# Designing a nanobody against an OmpR family regulator

The target is a DNA-binding response regulator of the OmpR family, from Propionibacteriales.

Target sequence: MAQVLVVEDEAKIGALLSSALEANGSGVTWCRDGRAALSAVNARAFDLALLDLGLPDVDGIEVCRLLKRRQPQCVVVVLTARRDEMDVIEGLSRGRTTT

Starting nanobody, numbered sequentially rather than by an antibody scheme: DVQLVESGGGLVQPGGSLRLSCAASGDGFEDYDLGWYRQAPGKQRELVATIKPLSLTDYADSVKGRFTISRDNAKNTVYLQMNSLRPEDTAVYYCNAHLSTWNGEELDYWGQGTLVTVSS

The predicted pose of the binder on its target:
Amino acid sequence: MAQVLVVEDEAKIGALLSSALEANGSGVTWCRDGRAALSAVNARAFDLALLDLGLPDVDGIEVCRLLKRRQPQCVVVVLTARRDEMDVIEGLSRGRTTT
Amino acid sequence: DVQLVESGGGLVQPGGSLRLSCAASGDGFEDYDLGWYRQAPGKQRELVATIKPLSLTDYADSVKGRFTISRDNAKNTVYLQMNSLRPEDTAVYYCNAHLSTWNGEELDYWGQGTLVTVSS
């Protein structure tokens, strides 16, 4: 089961991303700020991270650098606009399969 | 191994200021949780301040607004700026570096301490 980190401070978007990923069989850890993301990176390995740079407590670019340094095999996808987030949610909803 | 060496302690009057430094040897300094702890005679060692990766800081309630922790990763050094010092701040101050990772690695290093005395 793929382990996915979602770093997103907006509750509605984070919940939608998490639900779509879970429906596709992923284990999801959803963090709403950089402090939570740091704790998560220290606690488990991730295969994929969806990262919104607009975090309330830290520079999101620094979270990206941390992820790449601490978990070099984790694929980091930076979400730069609301449409990027909605495209991920829609793609996961359409692409869900039994395999 | 990481070695930690504190400096900057001394005797100061109430209301005064001191800056503690902790120089670290070794690689990976920026990944450590760094902290200052203190121990007054007859008391348990207590947390004073921490600075984590991403420059996330935490302070004991007793020092908030008076003490500031910072780090310089290029110099492998963590600092504690202590302002508005009080007699109850008198203690030996210890530098700590801690790293805990998802794969079970646990590293914990302590300095030898530096004495701060606040006395009129």

All structures and outcomes here are computed predictions, untested by experiment.

## 1. W102D

The binder's Trp102, in CDR3, lies against target Ala43, Arg44 and Ala45, and its backbone hydrogen-bonds to that of target Asn42. With W102D, the nanobody is predicted to bind far more weakly than the starting design.

Asp102 makes no lasting contact, and new packing by binder Leu54 and Leu56 does not compensate. A short, charged side chain probably cannot cover this surface as a ring does. The starting sequence remains the working design.

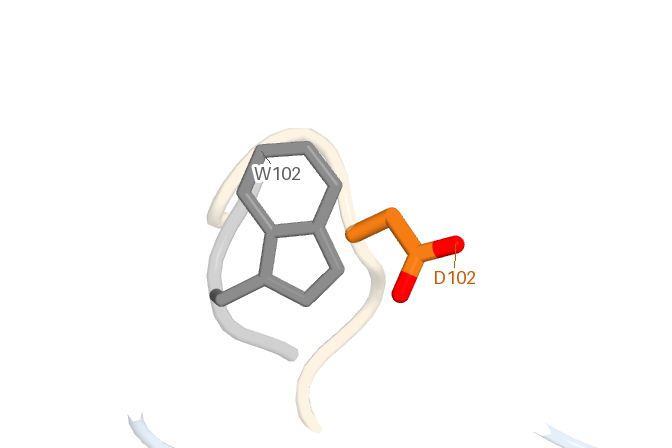
W102D, with the old binder laid onto the new pose; close-ups show old side chains in gray, new ones in orange and any target residues in blue. In every panel, a dashed line is a polar contact in that particular model; only those that persist from model to model count as bonds in the text.

## 2. E30I, S100D, W102Y

In CDR1, E30I replaces a glutamate that forms a salt bridge with target Arg69. In CDR3, S100D changes a serine that grazes target Asn42, and W102Y exchanges the ring lying on target Ala43 to Ala45. The predicted effect on binding is an improvement, and all three mutations enter the working design.

Ile30 rests against Arg69 without the salt bridge, and Asp100 stays peripheral. Tyr102 keeps tryptophan's contacts and adds packing against Asn42. That fit may help, but this variant alone cannot assign the credit.

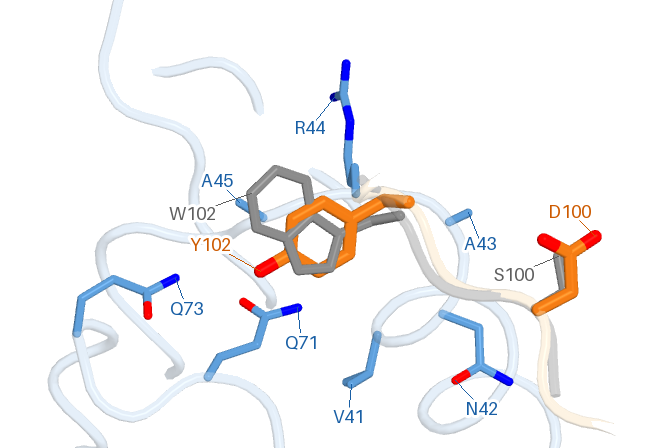
W102Y and S100D, with target residues including Asn42, Ala43, Arg44 and Ala45.

## 3. D31H, T101Q, Y102W

Binder Asp31 forms salt bridges with target Arg69 and Arg70, Thr101 brushes target Asn42 and Arg70, and Tyr102 covers target Asn42 to Ala45. Together, D31H, T101Q and Y102W are computed to be strongly unfavorable, and none is kept.

No reliable binding pose emerges. Losing the negative charge beside the arginines is one plausible cause among several.

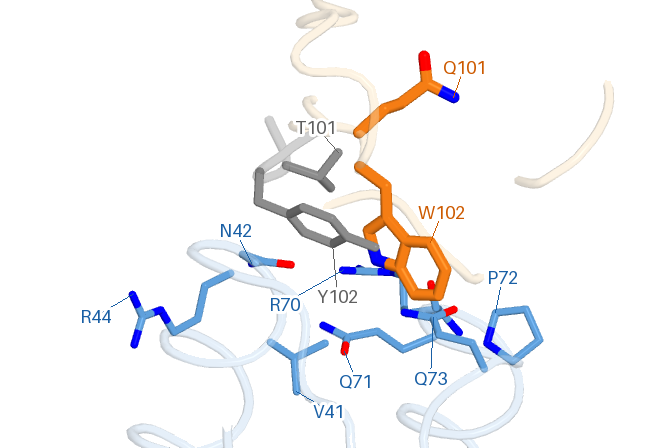
Y102W and T101Q laid onto the earlier design's pose, near target Asn42, Arg44 and Arg70.

## 4. T101S

T101S removes a methyl group from the CDR3 threonine that lightly touches target Asn42 and Arg70. The variant is predicted to lower affinity, so Thr101 stays.

Ser101 grazes only Asn42, and binder Tyr102 stops packing against that residue. The branched threonine may help hold the loop in shape.

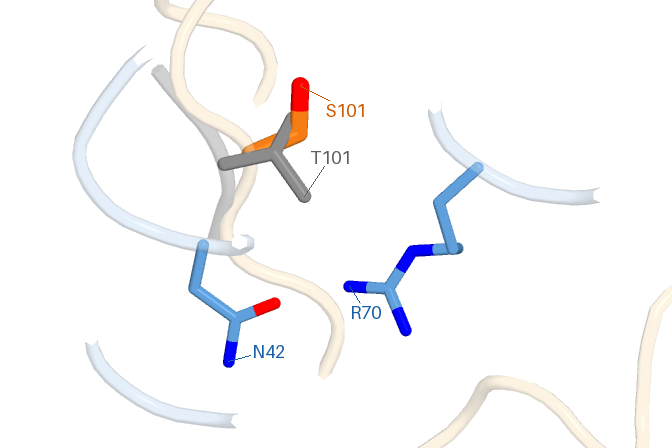
T101S beside target Asn42 and Arg70.

## 5. D100L

D100L puts a hydrophobic side chain in place of the CDR3 aspartate, which only just reaches target Asn42. This variant is modelled as a weaker binder than the working design and is dropped.

Leu100 is equally peripheral, and binder Tyr102 again loses its packing against Asn42. This suggests an indirect effect through the loop.

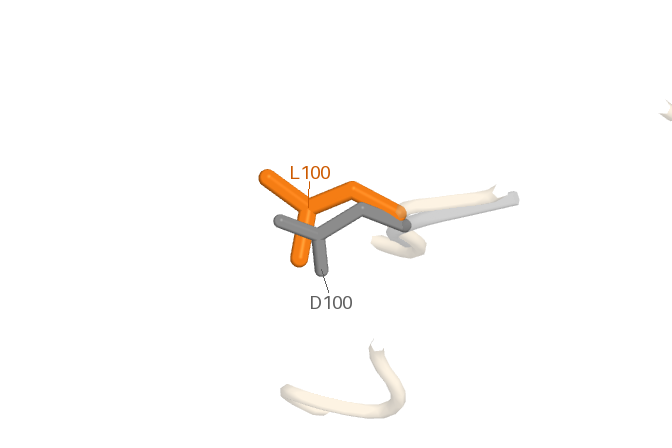
Close-up of D100L in the binder.

## 6. Y102W

Y102W alone restores tryptophan where binder Tyr102 lies along target Asn42 to Ala45. The expected effect on binding is a large reduction, so tyrosine stays.

Trp102 retains the backbone hydrogen bond and the contacts with Ala43 to Ala45, but not the packing against Asn42. This isolates a preference for tyrosine in this background, perhaps because its smaller ring seats better where the target helix ends.

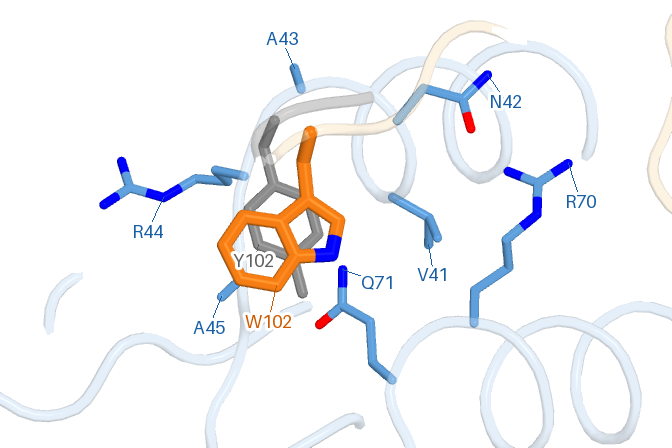
Y102W with target Val41 to Ala45, Arg70 and Gln71.

## 7. Y102G

Y102G removes the binder side chain covering target Asn42 to Ala45 altogether. The prediction is strongly unfavorable, and the working design is unchanged.

The variant cannot be placed on the target with confidence. Glycine could still make a backbone hydrogen bond, so lost packing and a looser loop are the likelier problems.

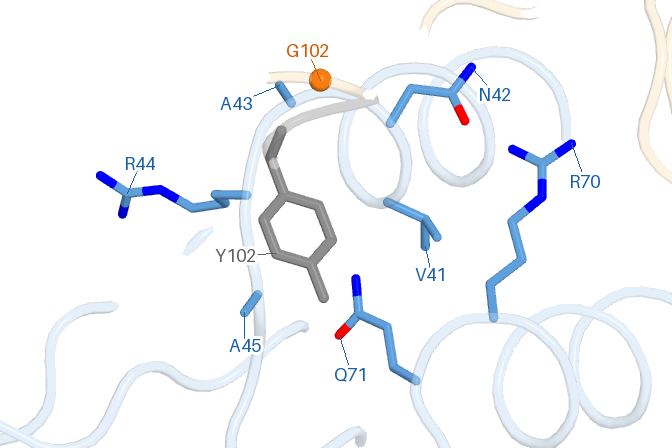
Y102G with target Val41 to Ala45, Arg70 and Gln71.

## 8. T57A

In CDR2, Thr57 hydrogen-bonds through its backbone to target Arg35. Variant T57A is computed to lower affinity and is set aside.

Ala57 loses the bond and only skims Arg35. Since alanine has the same backbone atoms, threonine may act by positioning them.

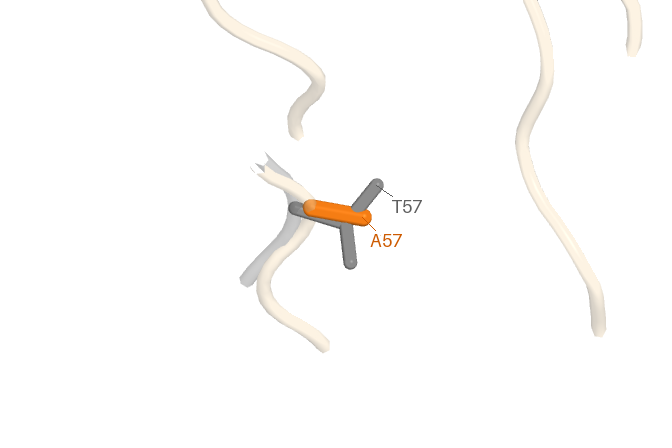
Close-up of T57A in the binder.

## 9. E105P

E105P replaces a CDR3 glutamate that has no persistent contact with the target. The result is a stronger predicted binder, which becomes the working design.

Pro105 also stays clear of the target, but binder Thr101 now packs against target Asn42. Proline restricts the backbone and may steady the loop in a useful shape.

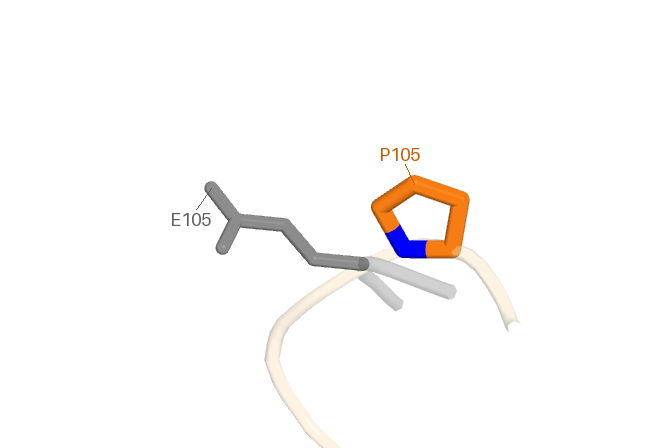
Close-up of E105P in the binder.

## 10. K52G, L54Q, L56M

In CDR2, Lys52 touches target Leu38, Leu54 sits among target Val58, Glu62, Val63 and Leu66, and Leu56 meets target Arg35 and Val58. The modelled effect of K52G, L54Q and L56M is a large reduction in binding, and they are discarded.

There is no dependable pose to inspect. A polar glutamine in the largely hydrophobic surroundings of Leu54 is a reasonable suspect, though it is not tested alone.

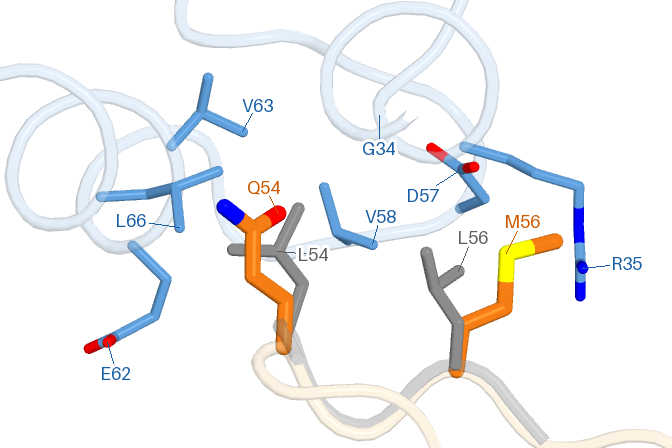
L54Q and L56M laid onto the earlier design's pose, near target Arg35, Val58, Val63 and Leu66.

## 11. I30D, K52F, Y102Q

These mutations span all three binder loops: I30D at the contact with target Arg69, K52F at target Leu38, and Y102Q at target Asn42 to Ala45. Their predicted effect is highly unfavorable, and none is carried forward.

The pose is again uncertain. Losing the ring at 102 fits the earlier results, but the other mutations may contribute.

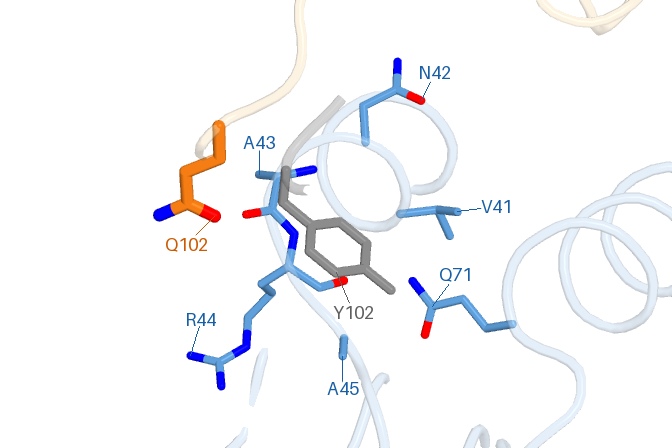
Y102Q laid onto the earlier design's pose, with target Val41 to Ala45 and Gln71.

## 12. I30Y, D31W, T57A

I30Y and D31W put large rings where binder Ile30 touches target Arg69 and Asp31 pairs with target Arg69 and Arg70. T57A changes the residue bonded to target Arg35. The variant is expected to lower affinity sharply and is not kept.

No trustworthy pose is found. T57A is unfavorable alone, and trading salt bridges for bulk probably adds to the cost.

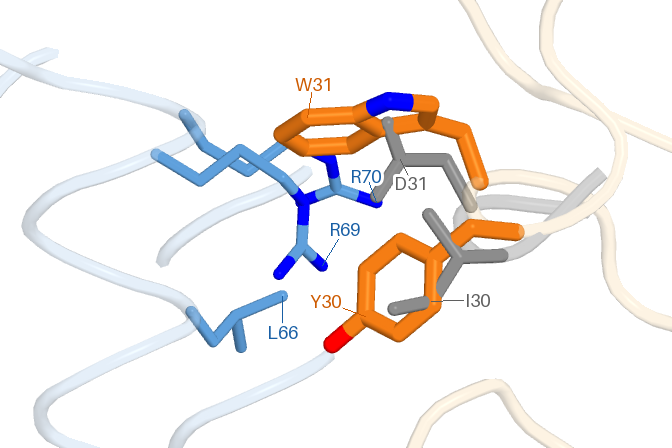
D31W and I30Y laid onto the earlier design's pose, with target Leu66, Arg69 and Arg70.

## 13. K52N

K52N replaces the CDR2 lysine resting against target Leu38 with a shorter, neutral residue. The variant is predicted to bind more strongly, and Asn52 joins the working design.

Asn52 still meets Leu38, while binder Leu56 loses contact with target Val58, so the contacts do not explain the gain. Removing a positive charge near target Arg35 may help.

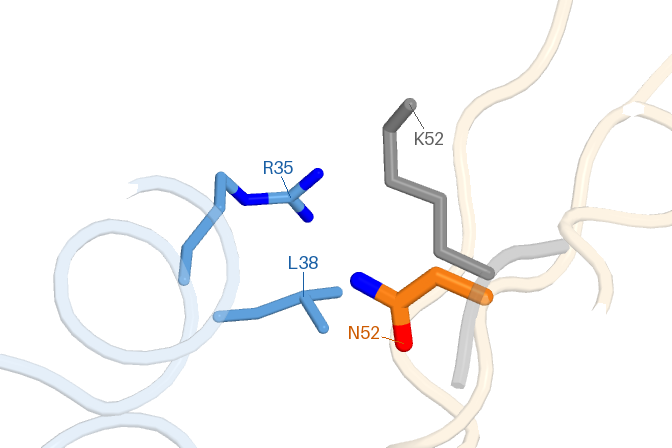
K52N beside target Arg35 and Leu38.

## 14. P53A, T101P, Y102S

Binder Pro53 packs against target Leu38, and Thr101 against target Asn42. Tyr102 now covers target Ala43 to Ala45 and keeps its backbone bond to Asn42. The computed effect of P53A, T101P and Y102S is a large reduction in binding, so the working design stands.

Ala53 still touches Leu38, but Pro101 scarcely reaches Asn42. Ser102 adds hydrogen bonds to the target backbone from Asn42 to Arg44, yet packs only against Ala43. The extra bonds apparently cannot offset lost packing or altered loop geometry.

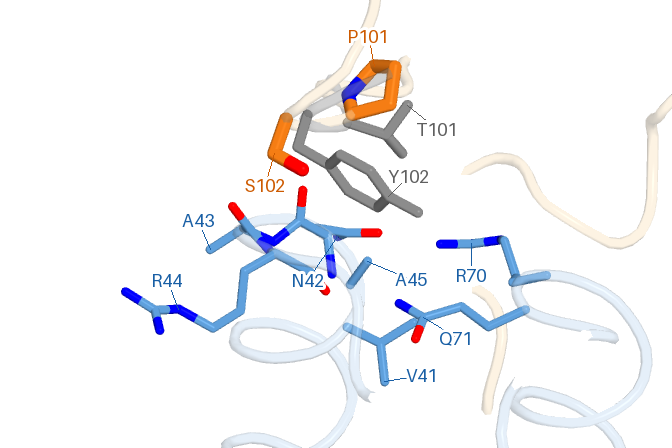
Y102S and T101P with target Val41 to Ala45, Arg70 and Gln71.

## 15. I30F, P53L, L56I

Binder Ile30 touches target Arg69, Pro53 touches target Leu38, and Leu56 now lies against target Arg35 and Asp57. I30F, P53L and L56I together are predicted to be strongly unfavorable and are dropped.

The variant has no well-defined pose. All three positions stay nonpolar, which suggests that shape matters, or that CDR2 relies on proline's rigidity.

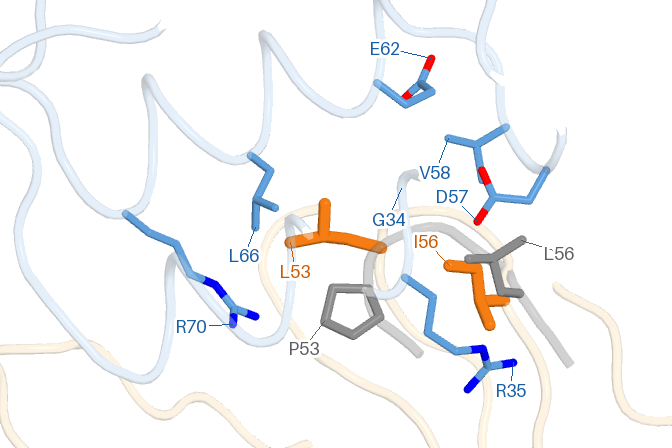
L56I and P53L, with target residues including Arg35, Asp57, Val58 and Leu66.

## 16. L56V

L56V shortens the CDR2 side chain lying against target Arg35 and Asp57. The variant is modelled as greatly lowering affinity, so Leu56 stays.

Val56 reaches Arg35 but not Asp57, and binder Asp58 loses its salt bridge with Arg35. Leucine's length probably helps keep that charge pair aligned.

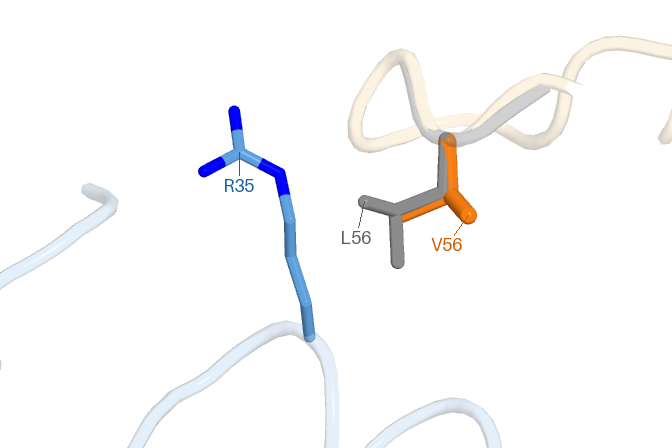
L56V beside target Arg35, with the old binder laid onto the new pose.

## 17. I30P, D33M, Y102I

In CDR1, I30P changes the contact with target Arg69, and D33M replaces an aspartate grazing target Leu38. In CDR3, Y102I replaces the ring on target Ala43 to Ala45. The result is a far weaker predicted binder and is not kept.

Pro30 still touches Arg69, but Met33 makes no stable contact. Ile102 touches only Arg44 and loses the backbone bond to target Asn42. Binder Leu54 and Thr101 also lose their packing against target Val58 and Asn42, respectively. The disruption appears widespread and cannot be pinned on one mutation.

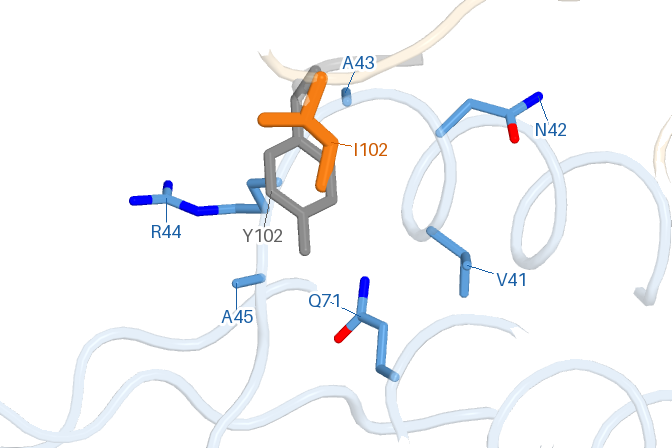
Y102I with target Val41 to Ala45 and Gln71.

## What this target wants from a binder

The best design carries E30I, K52N, S100D, W102Y and E105P, and is predicted to bind far better than the start, with a confidently modelled interface.

Final sequence: DVQLVESGGGLVQPGGSLRLSCAASGDGFIDYDLGWYRQAPGKQRELVATINPLSLTDYADSVKGRFTISRDNAKNTVYLQMNSLRPEDTAVYYCNAHLDTYNGPELDYWGQGTLVTVSS

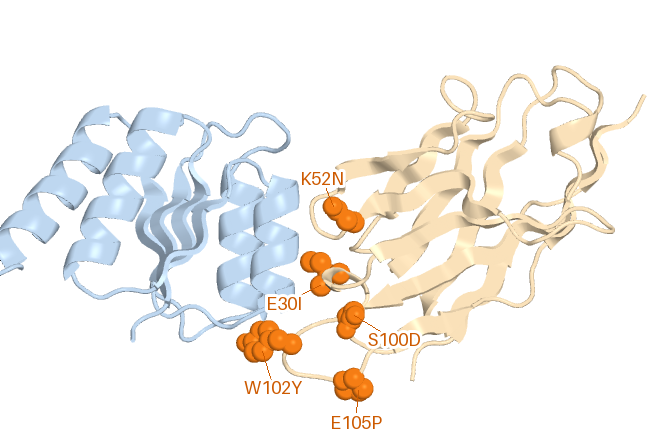
The final complex, with the target pale blue, the binder pale orange and side chains that differ from the start as orange spheres.

In CDR1, the predictions favor aspartate at 31, paired with target Arg69 and Arg70, although it is only ever replaced alongside other mutations. Isoleucine at 30 can pack against Arg69 without a charge.

In CDR2, they favor asparagine over lysine at 52, which joins Pro53 against target Leu38. Leu54 covers the hydrophobic patch around target Val58, Val63 and Leu66. Leucine at 56 and an acidic residue at binder position 58 engage target Arg35. Threonine is preferred to alanine at 57, though its hydrogen bond is not among the final contacts.

In CDR3, they favor tyrosine at 102, lying on target Ala43 to Ala45 with its backbone bonded to Asn42. Asp100, Thr101 and Pro105 appear to support this loop, with Thr101 also touching Asn42.

The predictions argue against tryptophan or loss of the ring at 102, shortening Leu56, trimming Thr57 or Thr101, and leucine at 100. Less directly, they discourage giving up the charge at 31 or making position 54 polar.